# Design review: a minibinder for an RNA-binding S4 domain-containing protein

The starting design was a 92-residue helical minibinder that sat against its target mainly through helices 2 and 3 and the loop before helix 2. The target was an RNA-binding S4 domain-containing protein from the FCB group of bacteria.

Target sequence: MRLDIFLKNTGLIKQRSEAKRACDAGRVQIGGQQAKASHAVVVGEQIHIATPSRLLDIEVLGIPERPPSRRDRRRFYRILREEYLDPYEDLSF

Starting binder sequence: NKELIKFVEDFYKENKEILYEYQIVTIDAILRLLFKVSEKETIKEKYELIRERHRQYSKEQDVGSENNPEYRKNAEMFDEFMDRLAELIEQQ

Predicted starting complex, target first:
């Protein structure tokens, strides 16, 4: 399964076009290296994901053959680390 | 700021299914500004800082997107929202 489809199907990134762009921009990394959107996801891989609101490290537990339900999404990955971000923190609201 | 907040919340409710995460993060920052600040000139000043940072995020998201008309249409819709909000803030 392509990495961009995996990220969308697991809900780690909301839309596939966002997932593709995150890969192309180097915000998705495997082994400290930029991951291609076309990368074939492998069970046991650790994926670093940087979104506007979070830094995530996840481990792949399975590959969904079709989009899972929201409840079933978590079956396919384990969160190793999660940090929440506020891109506007310095504006002091 | 009730009128401004309602405008932003209505936009979010209408468009939440098609909004990208960076746009949702911008909406969240706008709402936090409008809930916390009541002075018009401060709202204008802080909103322009949010717009500037949003443009930077939009450019980072926009790499290669000129070949994706769905992405371009979505980004234009959000820019129109931000422009309209700037006008409403001026009219306060």
């Amino acid at each position: 399964m392509r990495l961009d489809i995996f990220l969308k199907n697991t809900g780690l990134i909301k839309q596939r076009s966002e997932a593709k762009r995150a890969c192309d921009a180097g915000r998705v990394q495997i082994g400290g290296q930029q991951a291609k959107a076309s990368h074939a996801v492998v069970v046991g891989e650790q994926i670093h994901i940087a979104t506007p609101s979070r830094l995530l490290d996840i481990e792949v537990l399975g590959i969904p053959e079709r989009p899972p339900s929201r409840r079933d999404r978590r079956r396919f990955y384990r969160i190793l680390r999660e940090e929440y971000l506020d891109p506007y923190e310095d504006l002091s609201f | 700021n009730k009128e401004l907040i309602k405008f932003v919340e209505d936009f979010y409710k209408e468009n939440k299914e098609i909004l990208y995460e960076y746009q949702i993060v911008t909406i969240d920052a706008i709402l936090r500004l409008l809930f916390k600040v009541s002075e018009k000139e401060t709202i204008k000043e802080k909103y322009e800082l949010i717009r500037e940072r949003h443009r930077q995020y939009s450019k980072e998201q926009d790499v290669g997107s000129e070949n994706n008309p769905e992405y371009r249409k979505n980004a234009e819709m959000f820019d129109e929202f931000m422009d309209r909000l700037a006008e409403l803030i001026e009219q306060q």

The binder's loop made backbone hydrogen bonds to target K14, while binder E21 hydrogen-bonded to target E18, T51 and S53. Helices 2 and 3 held the target's C-terminal tail, packing around P87, Y88, L91 and F93, with salt bridges from binder R32 to target D86 and from binder R53 to target D90. The end of helix 3 reached target R21 and R27.

All structures and outcomes here are computed predictions, unverified by experiment.

## 1. I24E/Y57F

The I24E/Y57F variant gained predicted affinity and became the running best. In helix 2, I24 had made no steady contact, whereas glutamate formed a salt bridge with target K14. In helix 3, F57 kept the tyrosine's packing against target P87 and added Y88. Binder E17 lost its backbone hydrogen bond to target K14. Either mutation could have supplied the gain.

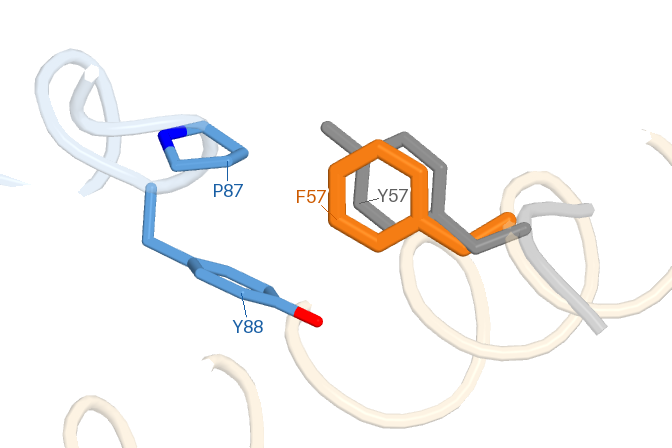
Y57F beside target P87 and Y88, with the old side chain gray, the new one orange and target residues blue. Throughout, dashed lines are the polar contacts of just the one model drawn; the description keeps to bonds found in a majority of the models.

## 2. L19H/R53V

If L19H/R53V were made, binding would be expected to suffer severely. The variant could not be placed reliably on the target. Loop residue L19 had made a backbone hydrogen bond to target K14, and R53 had engaged target P87, Y88 and D90. Valine lacks arginine's reach and charge, although the loop mutation may also have contributed.

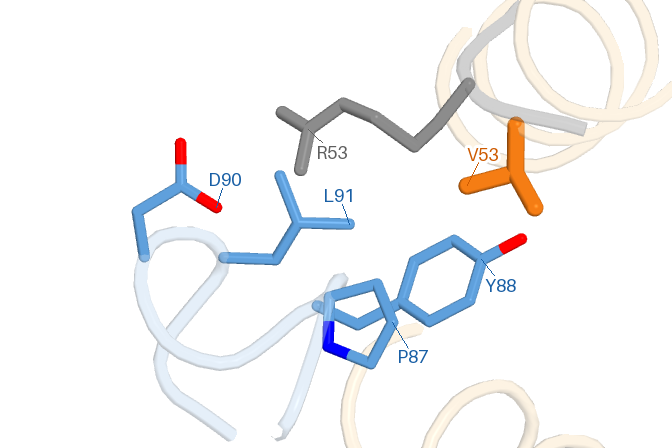
R53V laid onto the earlier design's pose, with target P87, Y88, D90 and L91.

## 3. E24W/N68Y

Predicted binding with E24W/N68Y worsened. W24 gave up the salt bridge to target K14 and found no steady replacement. Loop residue 68, which had only grazed target R21, now lay against S17 and K20. Binder L19 also lost its bond to target K14, and binder R32 its packing against target F93. The new contacts apparently did not offset the combined losses.

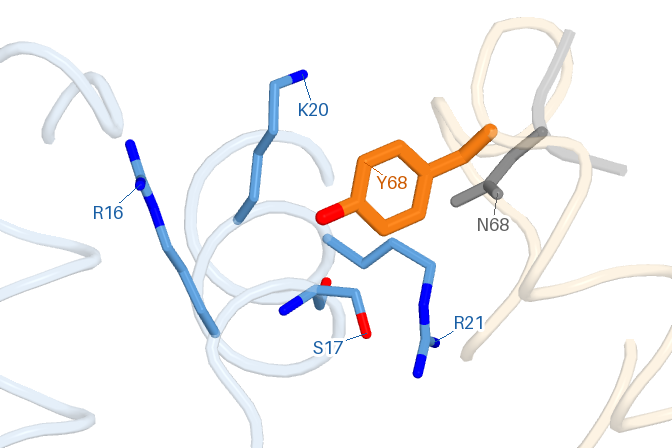
N68Y with target R16, S17, K20 and R21.

## 4. A29L/L49V

For A29L/L49V, the prediction was much weaker binding, and no dependable pose emerged. A29 in helix 2 had rested against target Y88, and L49 in helix 3 against target L91. Leucine may have crowded the tyrosine, or the shorter valine may have left a gap.

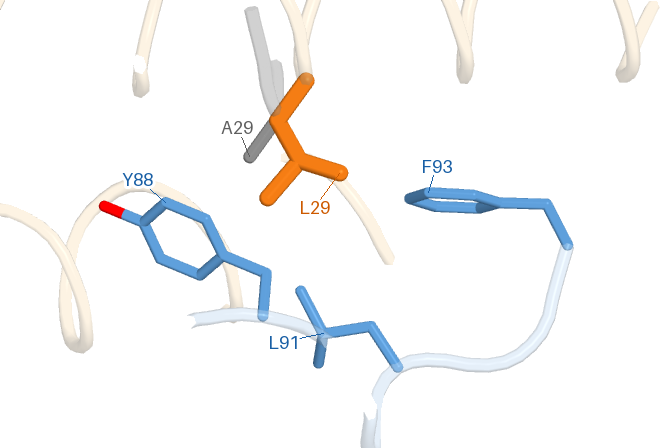
A29L with target Y88, L91 and F93.

## 5. F57L/D62S

When F57L/D62S was introduced into the running best, modelled binding improved, and both mutations were carried forward. Leucine packed against target P87 and Y88 as phenylalanine had, so that contact needed no ring. Position 62, at the end of helix 3, had no steady contact before or after. Elsewhere, backbone bonding to target Q15 shifted from binder E17 to I18 and L19, and binder V25 left target P52. The mutated residues' own contacts did not explain the gain.

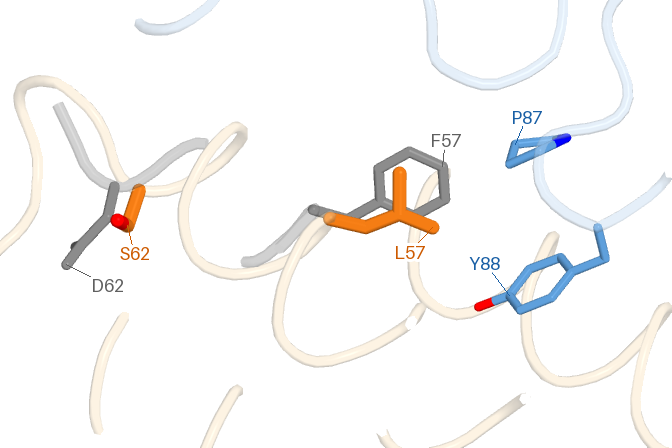
F57L and D62S with target P87 and Y88.

## 6. I18Q/E21I

The I18Q/E21I variant lost predicted affinity. Loop residue 18 kept its backbone bond to target Q15. At the start of helix 2, I21 retained the backbone bond to target E18 and packed against E18, T51 and P52, but lost glutamate's hydrogen bonds to T51 and S53. This hydroxyl-bearing patch probably prefers a polar partner, though binder L19 and Q61 also lost backbone bonds.

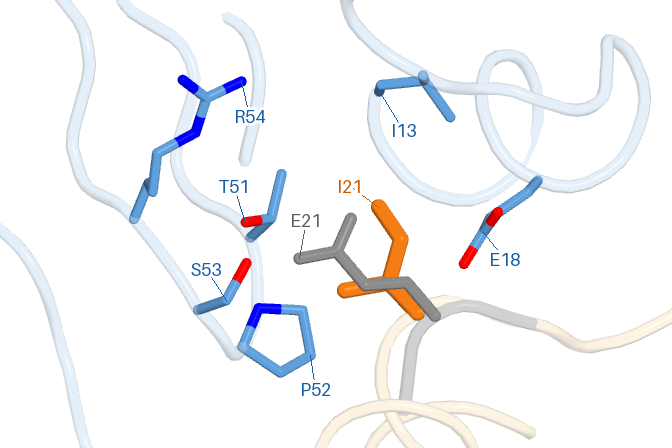
E21I with nearby target residues including E18, T51, P52 and S53.

## 7. Y20G/T26A

With Y20G/T26A, binding would be expected to weaken. Loop residue Y20 had covered target Q15 and E18, which glycine hardly reached. In helix 2, A26 still touched target Y88 but lacked the hydroxyl through which threonine had bonded to it. Either loss, or a more flexible loop, could have been responsible.

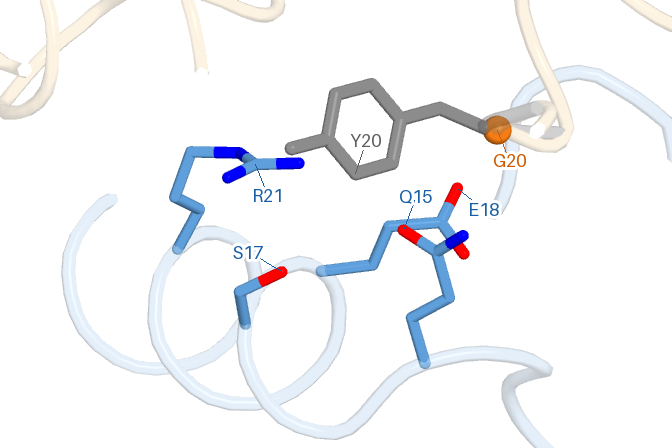
Y20G with target Q15, S17, E18 and R21.

## 8. T26W/K46W

Computed binding with T26W/K46W declined. W26 kept the packing against target Y88 but lost the hydrogen bond. In helix 3, K46 had bonded to the backbone of target L91 and touched F93, whereas tryptophan lay across L91, S92 and F93 without that bond. Extra bulk seemed a poor exchange for polar contacts along the tail.

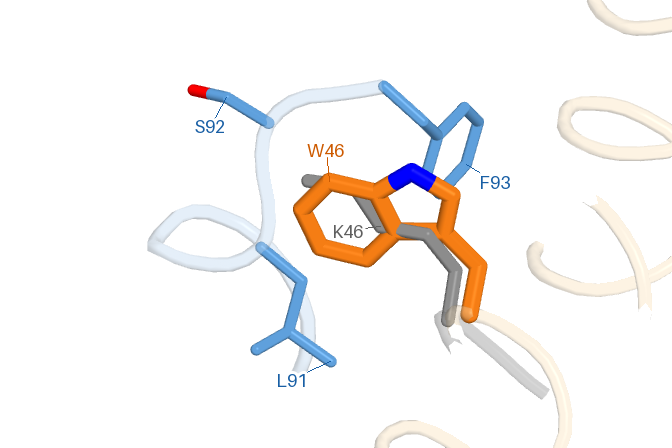
K46W with target L91, S92 and F93.

## 9. L33S/L49M

For L33S/L49M, predicted binding was about the same, and the running best stayed in place. S33 in helix 2 still touched target F93, and M49 still met target L91, as the leucines had. Methionine is a flexible, similarly sized substitute, and position 33 appeared to tolerate a smaller, polar residue in this pairing.

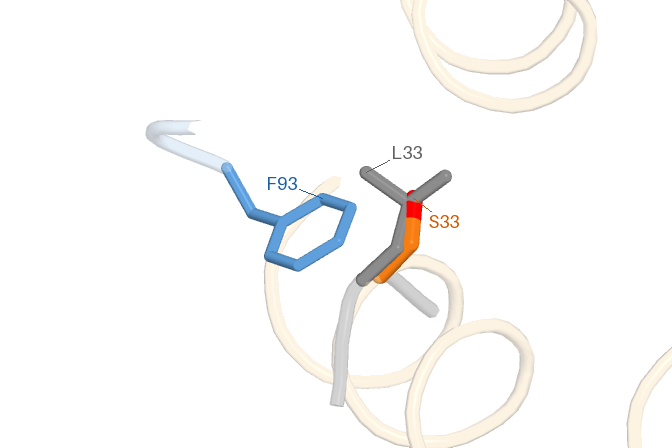
L33S with target F93.

## 10. E24K/I50N

When E24K/I50N was introduced, predicted binding fell sharply, leaving no trustworthy pose. Lysine put a positive charge where glutamate had paired with target K14. Asparagine put a polar amide in helix 3 where isoleucine had packed against target Y88 and F93. Charge repulsion and lost hydrophobic packing were both plausible causes.

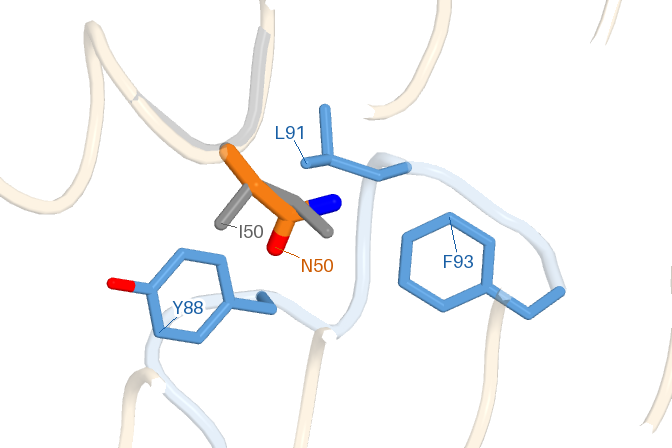
I50N laid onto the earlier design's pose, with target Y88, L91 and F93.

## 11. L19Y/L33F

The L19Y/L33F variant lost much of its predicted affinity. F33 preserved the contact with target F93. Y19, however, lost leucine's backbone bonds to target K14 and Q15, and neighboring binder I18 also let go of Q15. Since these were main-chain bonds, the leucine side chain may have helped by positioning the loop.

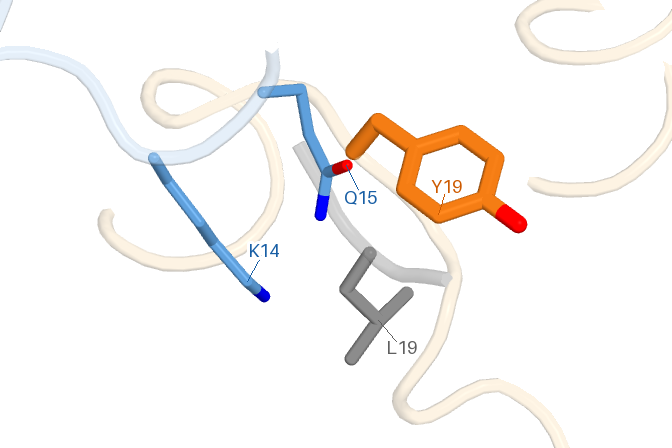
L19Y with target K14 and Q15.

## 12. L19E/K36S

If L19E/K36S were made, binding would be expected to be badly compromised. S36 in helix 2 touched target F93 as lysine had. E19 lost both backbone bonds and only brushed target K14, Q15 and E18, forming no salt bridge despite the nearby lysine. Binder I18 switched its bond from target Q15 to K14, while binder K16 lost its own, again suggesting a disturbed loop.

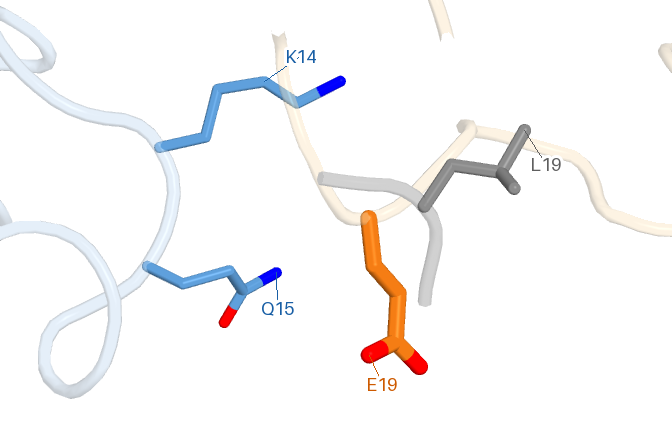
L19E with target K14 and Q15.

## 13. E17R/T26R

Modelled binding with E17R/T26R worsened greatly. Loop residue 17 remained at the fringe of target K14 and Q15, and R26 kept both the packing and a hydrogen bond with target Y88. The contacts left the decline unexplained, though added positive charge near the target's basic residues may have mattered.

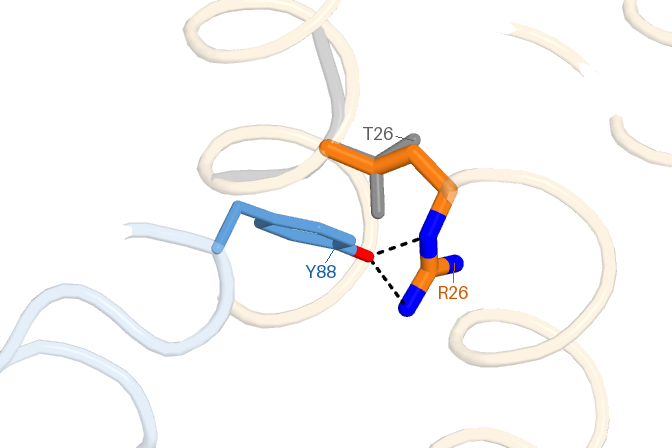
T26R with target Y88.

## 14. Y22E/E24L

For Y22E/E24L, the prediction was tighter binding, and this design became the running best. In helix 2, E22 kept tyrosine's contact with target P52 and added a salt bridge to R21, despite lying near the like-charged E18. L24 made no steady contact, so the bridge to target K14 was dispensable here. Binder Q61 traded its backbone bond to target R21 for packing against R27 and P52, binder Y71 bonded to the backbone of target S17, and binder L19 lost its bond to target K14. The new salt bridge was a plausible contributor, but its effect was not isolated.

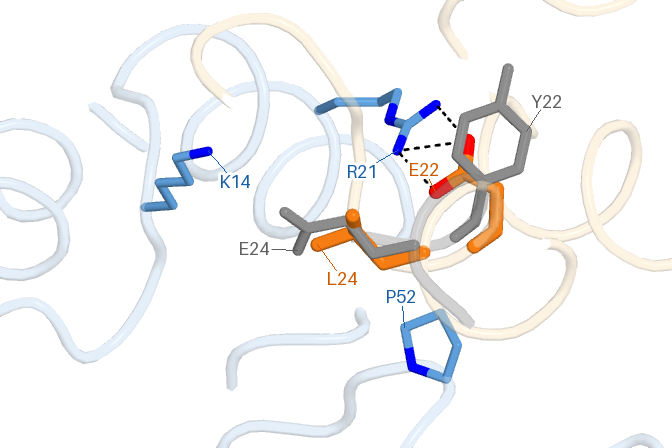
Y22E and E24L with target K14, R21 and P52.

## 15. D10K/Q61M

When D10K/Q61M was introduced, predicted binding held steady, and neither mutation was kept. Position 10 in helix 1 had no steady target contact with either charge. M61 preserved glutamine's packing against target R27 and P52 and gained a backbone bond to R27 as binder E60 lost one, perhaps an even exchange.

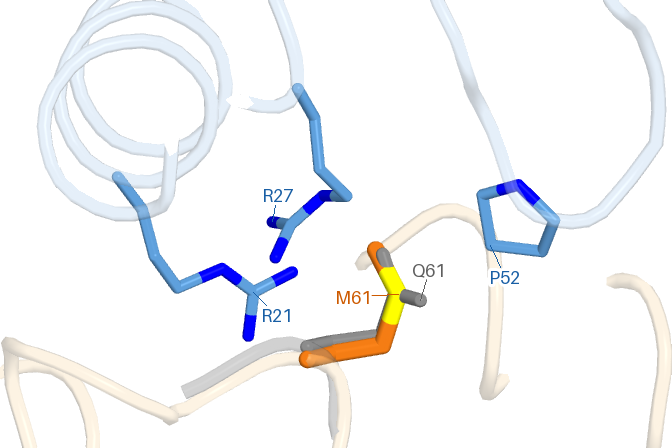
Q61M with target R21, R27 and P52.

## 16. L19H/S62W

The L19H/S62W variant suffered a large loss of predicted affinity. H19 lost the backbone bond to target Q15. Where serine had only skimmed target R21, W62 spread over S17, E18 and R21. New hydrogen bonds appeared elsewhere, but target R21 lost its salt bridge with binder E22 and its packing with binder Y20. Tryptophan may have displaced better partners, or the loop mutation may have dominated.

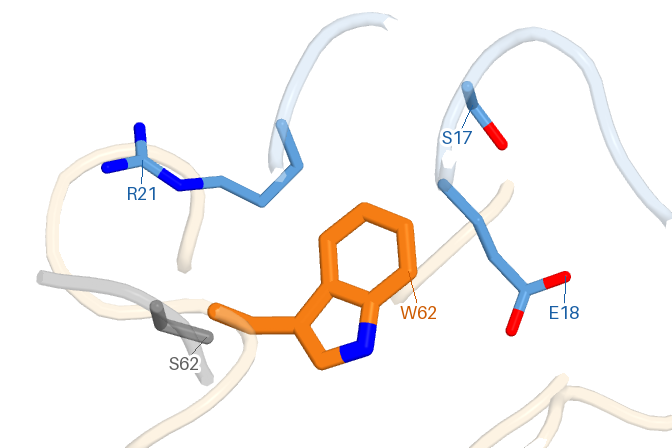
S62W with target S17, E18 and R21.

## 17. A29S/L57T

With A29S/L57T, binding would be expected to decline. S29 stayed against target Y88 but brought a hydroxyl to a contact that alanine had kept nonpolar. T57 lost leucine's packing against target P87. Both mutations made the surface holding the tail less hydrophobic, which probably explained the result.

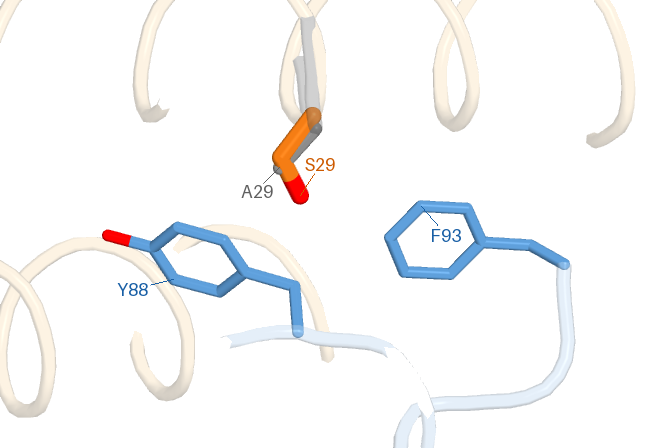
A29S with target Y88 and F93.

## 18. E21Q/S65T

Predicted binding with E21Q/S65T dropped steeply. Q21 still touched target P52 and bonded to S53, but lost the backbone bond to E18. Loop residue 65 went from grazing target R21 to packing against D24 and A25. Binder L19 and Y20 lost contacts with target Q15, and binder K16 switched from target K14 to Q15. Two conservative mutations thus appeared to unsettle the loop before helix 2.

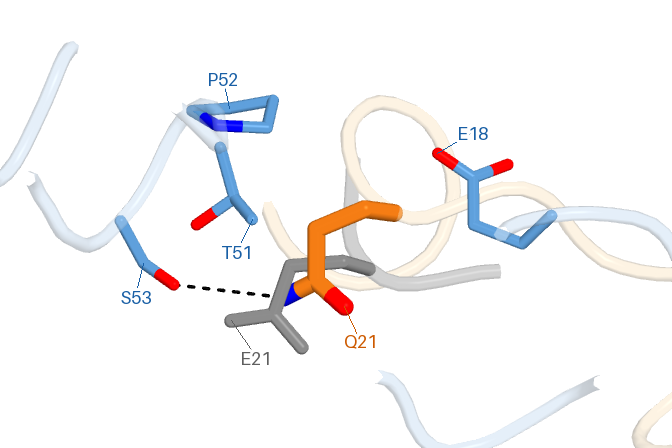
E21Q with target E18, T51, P52 and S53.

## The best design and what the target wants

Design 14 was the best overall, with far better predicted binding than the start. Its net mutations were Y22E/I24L/Y57L/D62S.

Final binder sequence: NKELIKFVEDFYKENKEILYEEQLVTIDAILRLLFKVSEKETIKEKYELIRERHRQLSKEQSVGSENNPEYRKNAEMFDEFMDRLAELIEQQ

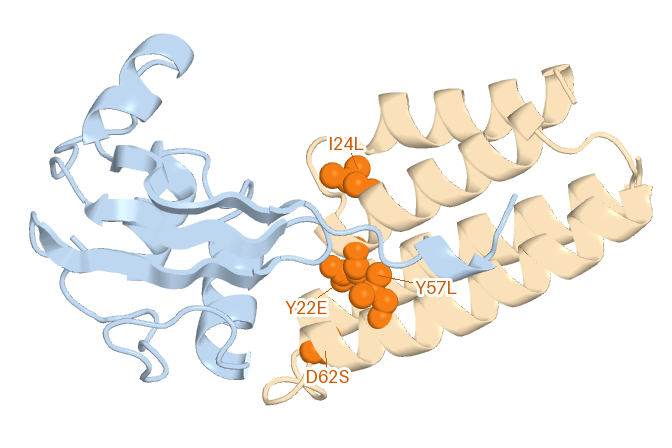
The final complex, with the target pale blue, the binder pale orange and side chains that differ from the start as orange spheres.

Because mutations came in pairs, preferences at single positions remain inferences. Against the target's tail, the predictions favored a closely fitting nonpolar surface: binder V25, a small A29, and aliphatic I50 and L57, with leucine or methionine at 49. Around it, they favored a compact hydrogen-bonding T26 for target Y88, and basic R32, K46 and R53 for the tail's acids and backbone.

On the other side of the site, they favored a binder loop able to make backbone bonds to target K14 and Q15, with leucine at 19 and tyrosine at 20. Glutamate suited both position 21, facing target E18 and S53, and position 22, facing target R21. Binder positions 10, 33 and 61 tolerated some change, and 24 and 62 needed no steady contact.

Above all, the predictions favored leaving binder L19 alone, since every design that replaced it fared far worse. They also argued against bulky residues at 26 and 29, polar residues at 29, 50 and 57, and replacing E21 or R53. Large aromatic residues often added contacts, but no design that introduced tryptophan or tyrosine improved predicted binding.